Student: The target is a DUF1871 family protein from Bacillaceae.
Target sequence: MEKGAIYTHFPQGCVLIAYKEEINMERSANNVVTKHVNNWDPELLLEMGAPDDEYEFEIERITKEISRCQDEIEVAEVIKDIFDDSFGRDFPLEECLEIAKKIWVNLHN
Starting nanobody, the binder: QVQLQESGGGLVMTGGSLRLSCAVSGRTKRELSMAWFRQAPGKEREFVSGMSASGDETYSADSVKDRFTISRDKTKNTVYLQMNSLKPEDTAVYYCAASLFRDLYFASNPALMAYWGQGTQVTVSS

The two are predicted to dock like this:
């Protein structure tokens, strides 16, 4: 993401504030995705005793794409695409949508 | 999905060395923990050596830990088992396996392996 287009009309202090806020938003999005993916635990990996970062590969991929999503349905499609690819099976879109709704609400409150 | 193909088995004399290879192919973006198991005639399949998904941690069964080394070449998508100081009791079919878990702790349980190779025979003669 290029910040130059946003900052052409800002003082130097505003550029630093905007950059710091973008980093905080990304961490917040990652935290929200982590919470809901780990609670979902669709492969029962955490229930079987895996550490809390077991799904971090999927979480990072979801977080990277989520800023481009226009609604909760697009979030569900991202979740499904990533989990289908990671685990080699068909995750039902309706199940992914239930998780996506929670993520979407938390990111857009 | 993921396919595992072992190679490098054969006949070797006591004290000799072999290196087994496990070619990993198929479509998955998730890195998997990997392990070698072996099964001698009339015995249960047993854990030999395992590696975490990142490759940063490895663990080997006590019976082989000073003789066998698991490693990986990510550019070739291949896992190796270097076997040194071979003994007749190392005679077995050796299997490569992969788990959905990233953590090494779960790599020693054959029930948690999602993918298995076909096996390669290692025979150690006196």
């Amino acid at each position: 993401m290029e910040k130059g287009a946003i900052y052409t009309h800002f003082p130097q202090g505003c550029v630093l504030i905007a950059y710091k806020e973008e980093i905080n938003m990304e961490r917040s999005a990652n935290n929200v995705v982590t919470k809901h993916v780990n609670n979902w635990d669709p492969e029962l990996l955490l229930e079987m005793g895996a550490p809390d970062d077991e799904y971090e590969f999927e979480i990072e991929r979801i977080t990277k794409e989520i800023s481009r999503c226009q609604d909760e349905i697009e979030v569900a499609e991202v979740i499904k695409d990533i989990f289908d690819d990671s685990f080699g099976r068909d995750f039902p879109l309706e199940e992914c949508l239930e998780i996506a709704k929670k993520i979407w609400v938390n990111l857009h409150n | 999905q993921v396919q595992l193909q072992e190679s490098g088995g054969g006949l070797v004399m006591t004290g000799g060395s072999l290196r087994l290879s496990c070619a990993v192919s198929g479509r998955t973006k998730r890195e998997l923990s990997m392990a070698w198991f072996r099964q001698a005639p009339g015995k249960e399949r047993e854990f030999v050596s395992g590696m975490s998904a990142s490759g940063d941690e490895t663990y080997s069964a006590d019976s082989v830990k000073d003789r066998f080394t698991i490693s990986r070449d990510k550019t070739k998508n291949t896992v190796y088992l270097q076997m040194n100081s071979l003994k007749p009791e190392d005679t077995a079919v050796y299997y490569c396996a992969a788990s959905l878990f990233r953590d090494l702790y779960f790599a020693s349980n054959p029930a948690l392996m999602a993918y298995w190779g076909q096996g390669t025979q290692v025979t150690v003669s006196s």
Nothing here was measured in a lab: poses come from a structure prediction model, and each effect was called from how that model scored the interface. Residues are numbered sequentially along each chain. The first trial makes four substitutions in the binder, T28E/R30H/F101K/F106Q, two in CDR1 and two in CDR3. Is predicted binding lower or higher than for the starting design, our first baseline?

Tutor: Lower, by prediction, so the starting design remains the baseline. In it, the binder's Thr28 hydrogen-bonds to the backbone of the target's Ser86, and Arg30 forms salt bridges with the target's Glu54 and Glu58. Phe101 and Phe106 both rest on the target's Leu45, Met48 or Ala50. With all four changed, the model no longer settles on a docked arrangement. A likely reason is that charged or polar side chains replace two aromatic ones beside a greasy patch, but the trial cannot divide the blame among the four.

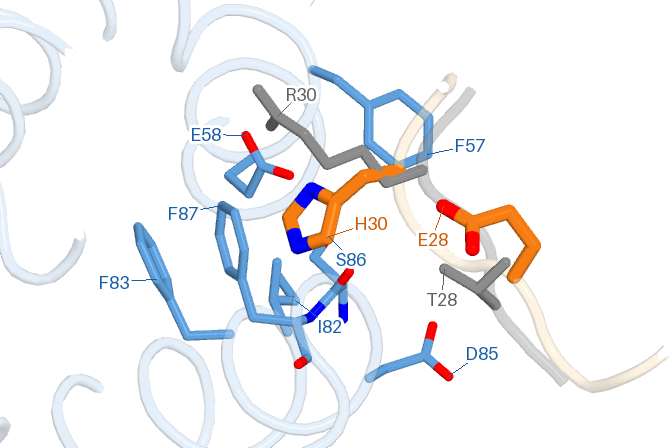
T28E and R30H in CDR1, old side chains gray and new ones orange, near the target's Glu58, Asp85, Ser86 and Phe87 in blue. The close-ups each come from a single predicted structure, whose polar contacts are dashed; only those that persist from model to model count as bonds in the text.

Student: The next trial is a single CDR3 substitution, L100K, which trades a greasy side chain for a positively charged one. Where does it stand relative to the baseline?

Tutor: Behind it, according to the prediction, so Leu100 stays. Leu100 makes only marginal contact with the target's Glu43, Leu45, Glu54 and Phe87, yet with Lys there the model finds no dependable pose. Lys could in principle pair with a nearby Glu, so the old contacts don't explain the loss.

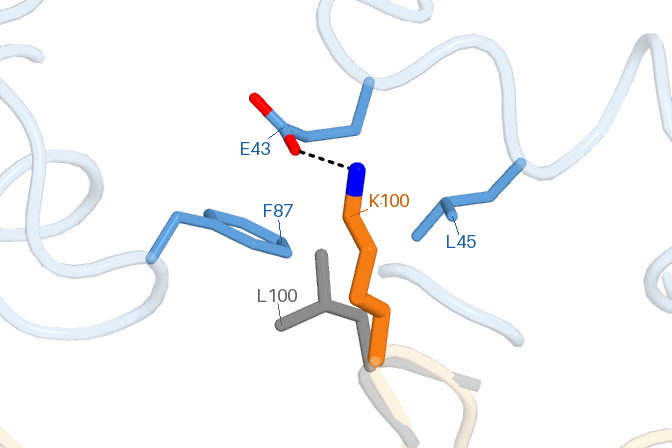
L100K in CDR3, with the target's Glu43, Leu45 and Phe87.

Student: Now F101S, also in CDR3: a large aromatic ring gives way to a small polar side chain. Up, down or flat?

Tutor: Up, the model predicts, and F101S is carried forward into a new baseline. Phe101 covered the target's Leu45, Met48 and Ala50. Ser101 gives that up and hydrogen-bonds to the target's Glu54 instead. Elsewhere, Arg30 now also touches Glu58, while Phe106 loses its contact with Gly49. Presumably a small polar residue suits the spot beside an acidic Glu better than a bulky ring does.

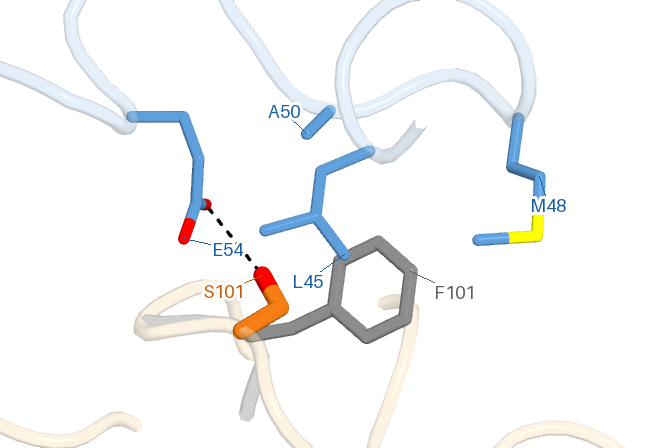
F101S in CDR3, with the target's Leu45, Met48, Ala50 and Glu54.

Student: Next to it sits Arg102. Would R102F, which swaps positive charge for an aromatic ring, make the binder better?

Tutor: Probably not; it is predicted to look far worse, and the baseline stands. In the baseline, Arg102's side chain hydrogen-bonds to the backbone of the target's Asp53, and its own backbone hydrogen-bonds to Glu54. With Phe, no trustworthy pose is left. Phe can offer neither the charge nor the hydrogen bond of Arg, which probably matters beside so acidic a stretch.

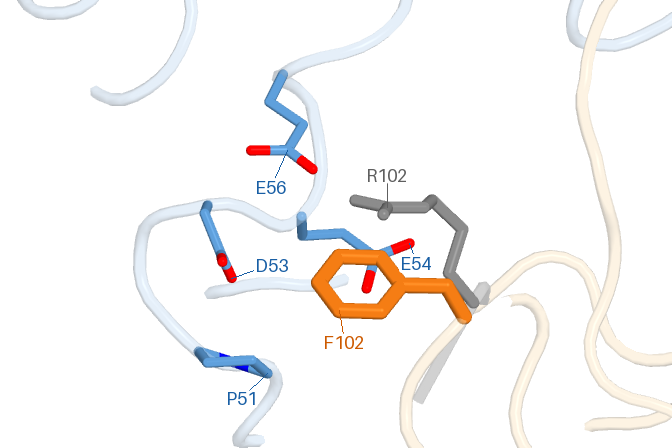
R102F in CDR3, with the target's Pro51, Asp53, Glu54 and Glu56.

Student: What if the same position loses its side chain altogether, as in R102G? What change in affinity is expected?

Tutor: A large decrease, as modelled, so Arg102 stays. The starting contacts are the same ones, to Asp53 and Glu54, and again the docking falls apart. Gly still has a backbone that could hydrogen-bond, so the likelier loss is Arg's charged side chain, and that reading fits the Phe result too.

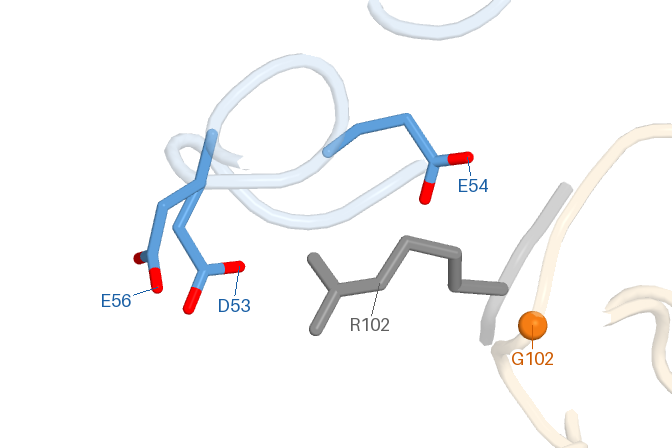
R102G in CDR3, with the target's Asp53, Glu54 and Glu56.

Student: Back to CDR1, with R30D, a reversal of charge. Helps, hurts or neutral?

Tutor: Hurts, and badly, in the model's view; the baseline is unchanged. Arg30 forms salt bridges with the target's Glu54 and Glu58, hydrogen-bonds to the backbone of Glu54, and lies against Ser86 and Phe87. With Asp30 the model cannot place the binder with any certainty. A negative side chain would probably be repelled by those two Glu residues.

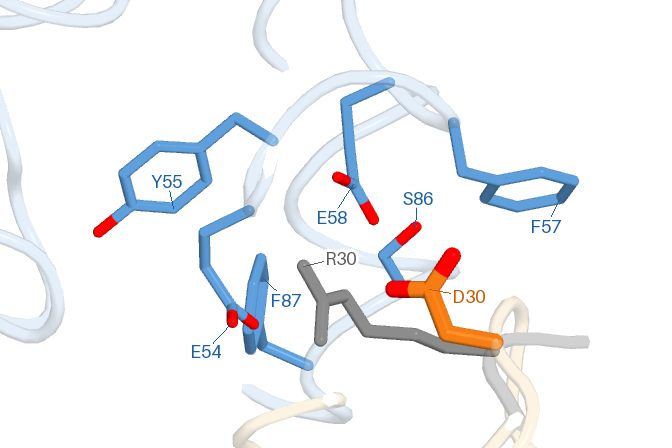
R30D in CDR1, with the target's Glu54, Glu58, Ser86 and Phe87.

Student: Two residues earlier in CDR1, T28G removes a small polar side chain. Is predicted binding lower or higher?

Tutor: Neither; it is computed to be essentially the same, and the baseline keeps Thr28. Thr28's hydrogen bond to the backbone of the target's Ser86 disappears, leaving Gly28 grazing Asp85 and Ser86. Arg30 also loses its contact with Glu58, though not its place in the interface. The inference is that Thr28's hydrogen bond contributes little.

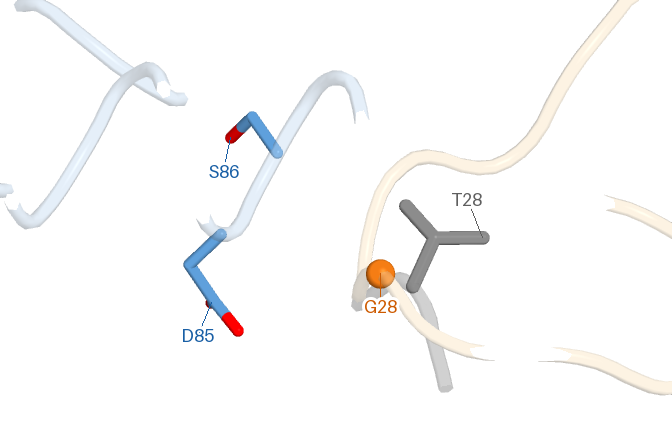
T28G in CDR1, with the target's Asp85 and Ser86.

Student: D103S, in CDR3, takes away a negative charge and leaves a small polar group. Where does this variant stand against the baseline?

Tutor: Level with it, by prediction, so Asp103 is kept. Asp103 rests against the target's Pro51, and Ser103 does the same. The binder's Tyr105 picks up a contact with Gly49. Pro51 is uncharged, which may be why losing the charge costs nothing here.

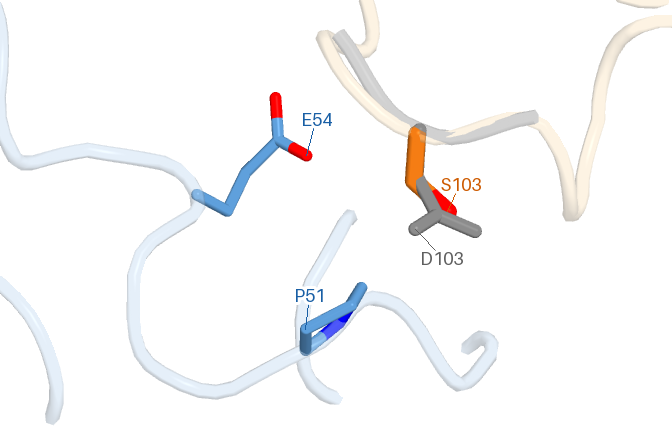
D103S in CDR3, with the target's Pro51 and Glu54.

Student: L112I, farther along CDR3, exchanges two greasy side chains of equal size but different shape. Up, down or flat?

Tutor: Down, the model suggests, and Leu112 stays. Leu112 only just reaches the target's Met48, whereas Ile112 sits firmly against it. The variant falls behind despite the closer contact, so the contacts don't account for this one.

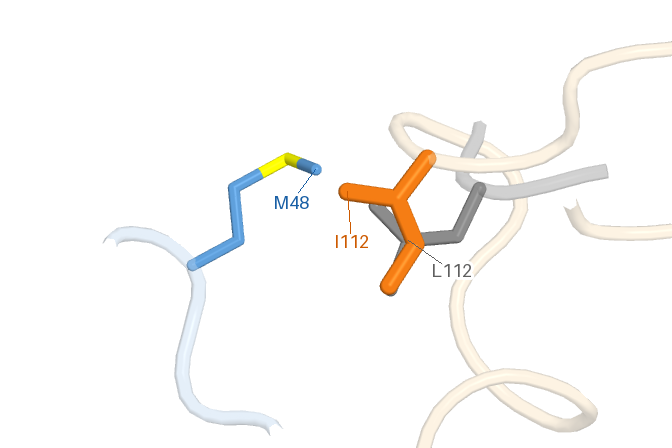
L112I in CDR3, with the target's Met48.

Student: F106W enlarges an aromatic residue in CDR3. Would that make the binder better?

Tutor: Probably not; it is predicted to look worse, so Phe106 stays. Both Phe106 and Trp106 cover the target's Leu45, Met48 and Ala50. What disappears is the hydrogen bond from Arg102 to the backbone of Asp53. Perhaps the bulkier Trp disturbs its surroundings without gaining any new contact.

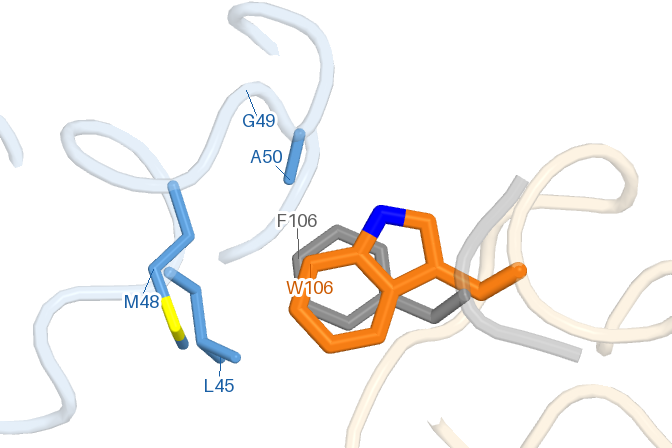
F106W in CDR3, with the target's Leu45, Met48, Gly49 and Ala50.

Student: Y115F, near the end of CDR3, removes only a hydroxyl group. What affinity change is expected?

Tutor: None to speak of, in the prediction, and the baseline keeps Tyr115. Neither Tyr115 nor Phe115 holds a steady contact with the target. Lys29 is no longer close to the target's like-charged Arg61, and Arg30 loses its touch on Glu58. A position away from the interface can plausibly lose a hydroxyl at no cost.

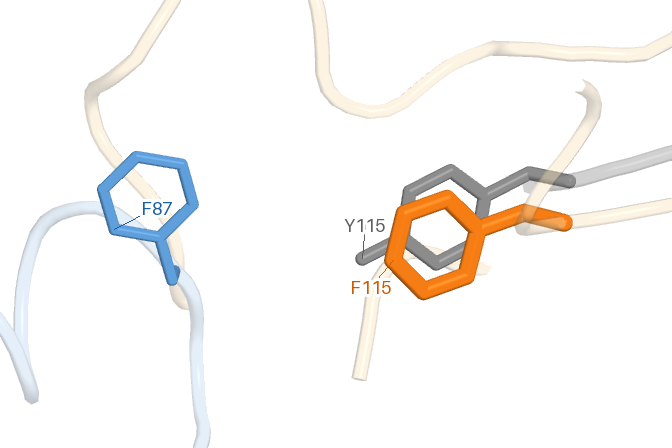
Y115F in CDR3, with the target's Phe87.

Student: Position 30 again, this time as R30Y, with an uncharged aromatic in place of Arg. How does it rate?

Tutor: It hurts, with a large predicted loss, and Arg30 remains. The salt bridges to the target's Glu54 and Glu58 cannot form with Tyr, and no convincing pose replaces them. Tyr is not repelled as Asp would be, so the missing positive charge itself is probably the problem.

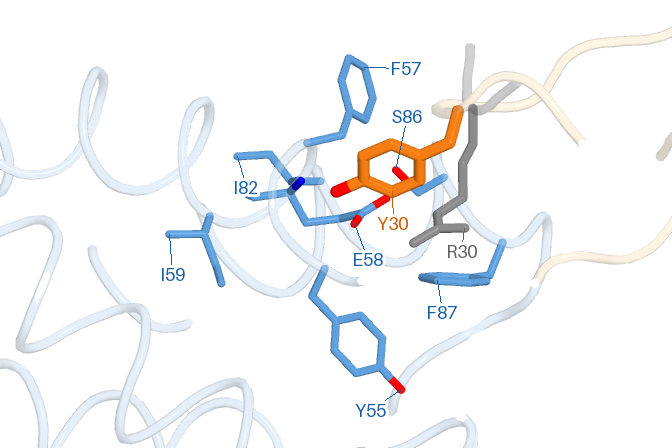
R30Y in CDR1, with the target's Tyr55, Phe57, Glu58, Ser86 and Phe87.

Student: The baseline has Ser101. S101N keeps the position polar but makes it larger. Lower or higher?

Tutor: Much lower, by prediction, so Ser101 stays. Ser101 hydrogen-bonds to the target's Glu54; with Asn101 the model loses confidence in where the binder sits. Asn can hydrogen-bond as well, so polarity alone is not enough here, and the contacts don't show what else is missing.

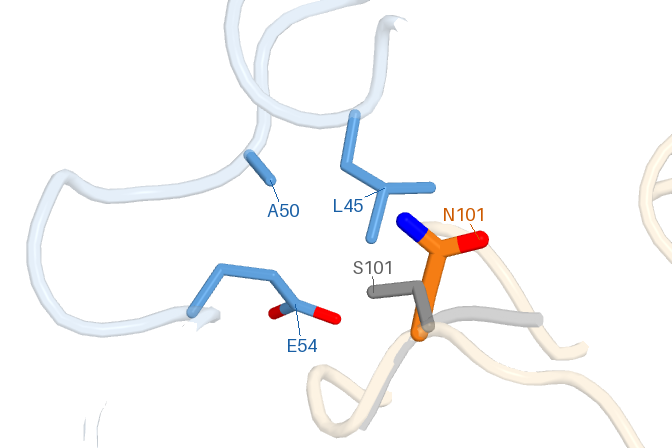
S101N in CDR3, with the target's Leu45, Ala50 and Glu54.

Student: Next comes a set of four substitutions, R30Y/L100F/S101H/F106W, one in CDR1 and three in CDR3. Where does it stand?

Tutor: Far behind the baseline, as predicted, and none of the four is kept. The set removes Arg30's salt bridges to the target's Glu54 and Glu58 and Ser101's hydrogen bond to Glu54, and changes the residues at 100 and 106 near Leu45. No reliable docking emerges. R30Y alone was already predicted to do great harm, so it may explain much of this; L100F and S101H have not been tested separately.

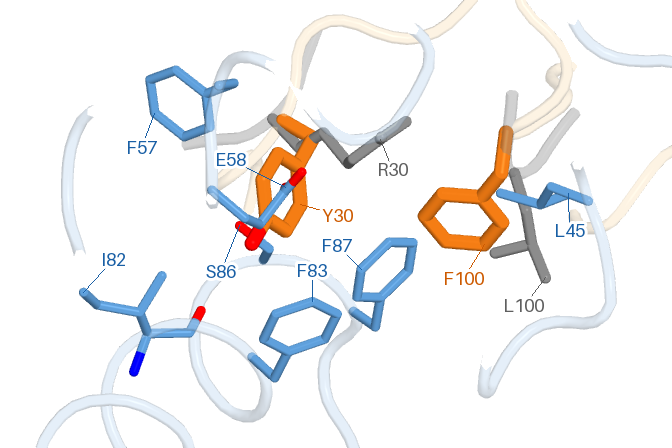
R30Y and L100F from the four-substitution set, with the target's Leu45, Glu58, Ser86 and Phe87.

Student: Y105F, in CDR3, is another loss of a single hydroxyl. Up, down or flat?

Tutor: Flat, in the model's estimate, so Tyr105 stays. Tyr105 and Phe105 each do no more than brush the target's Met48. The hydroxyl seems to have no important partner.

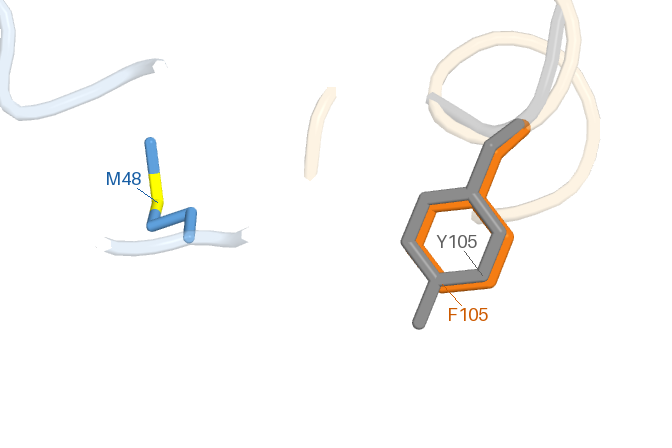
Y105F in CDR3, with the target's Met48.

Student: Another set of four: T28G/K29T/L100K/D103S, with two substitutions in each of CDR1 and CDR3. Would it make the binder better?

Tutor: Probably, yes; the model ranks it ahead, and all four are carried forward into a new baseline. Thr29 hydrogen-bonds to the target's Asp85 and pairs backbone to backbone with Asp85 and Ser86, whereas Lys29 sat near the like-charged Arg61. Lys100 forms a salt bridge with Glu43, a sensible match of opposite charges. Gly28 only skims the surface, and Ser103 stays on Pro51. T28G and D103S were each flat alone, and K29T was never tried alone. L100K alone was worse, but beside Phe101 rather than Ser101. The gain therefore belongs to the set.

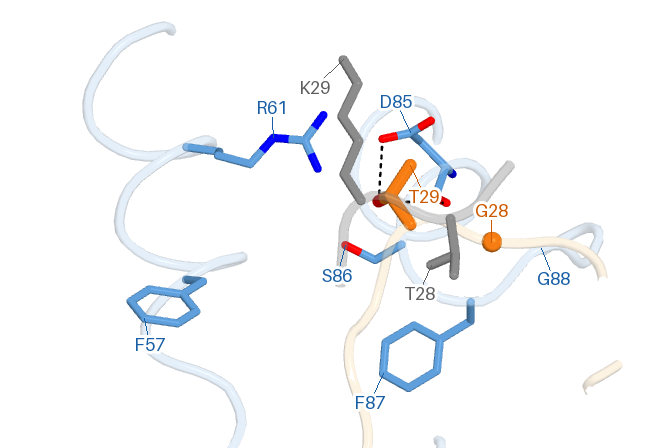
K29T and T28G from the four-substitution set, with the target's Phe57, Arg61, Asp85 and Ser86.

Student: P110E, in CDR3, replaces a rigid, uncharged residue with a negatively charged one. What affinity change is expected?

Tutor: An increase, by prediction, and P110E joins the baseline. Neither Pro110 nor Glu110 has a steady contact with the target, so the contacts offer no explanation.

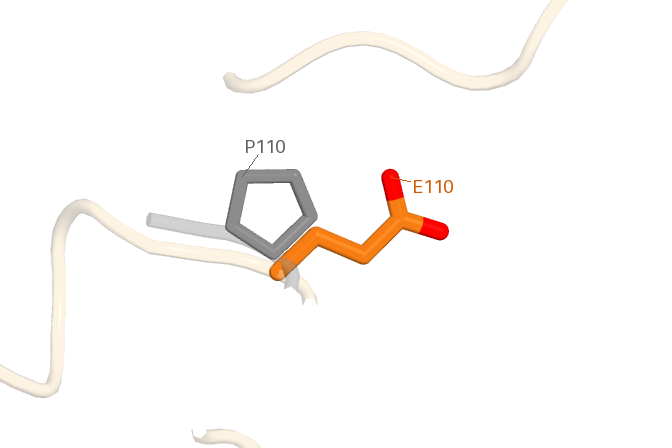
P110E in CDR3, with no target residue close enough to be drawn.

Student: Which design is the overall best, then?

Tutor: The one that now carries T28G/K29T/L100K/F101S/D103S/P110E. It is predicted to be far better than the starting design, with a confidently modelled interface.
Final design: QVQLQESGGGLVMTGGSLRLSCAVSGRGTRELSMAWFRQAPGKEREFVSGMSASGDETYSADSVKDRFTISRDKTKNTVYLQMNSLKPEDTAVYYCAASKSRSLYFASNEALMAYWGQGTQVTVSS

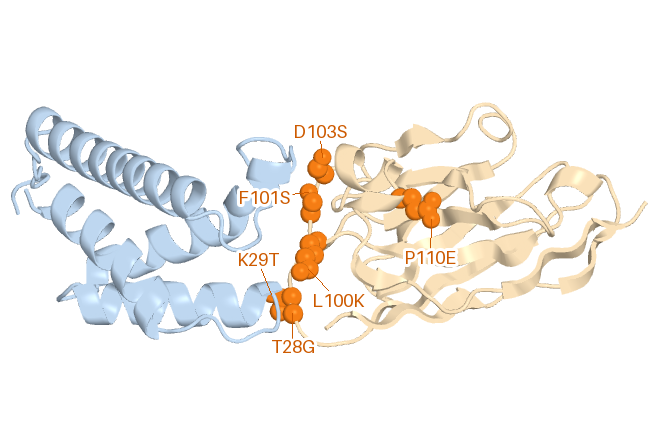
The whole final complex, with the target pale blue, the binder pale orange, and the side chains that differ from the start shown as orange spheres.

Student: What does this target want from a binder?

Tutor: The predictions favor positive charge facing its acidic stretch. Arg30, opposite Glu54 and Glu58, is the clearest case: Asp and Tyr each fail there alone. Arg102, which reaches the Asp53 backbone and, in the final design, Glu56, tolerates neither Phe nor Gly. Lys100 can pair with Glu43, but its value seems to depend on its neighbors, since it did poorly alone in the starting design.

Position 101 favors a small polar Ser beside Glu54; Phe ranks lower and Asn much lower. Position 106 favors an aromatic of Phe's size against Leu45, Met48 and Ala50, as Trp ranks lower. In CDR1, Thr29 fits well against Asp85 and Ser86, though only as part of a set.

Positions 28 and 103 look forgiving of Gly and Ser respectively, and 105 and 115 accept Phe. What to avoid is losing the charge at 30 or 102, or enlarging Ser101. Leu112 is also best left alone and Glu110 kept, though the contacts explain neither preference.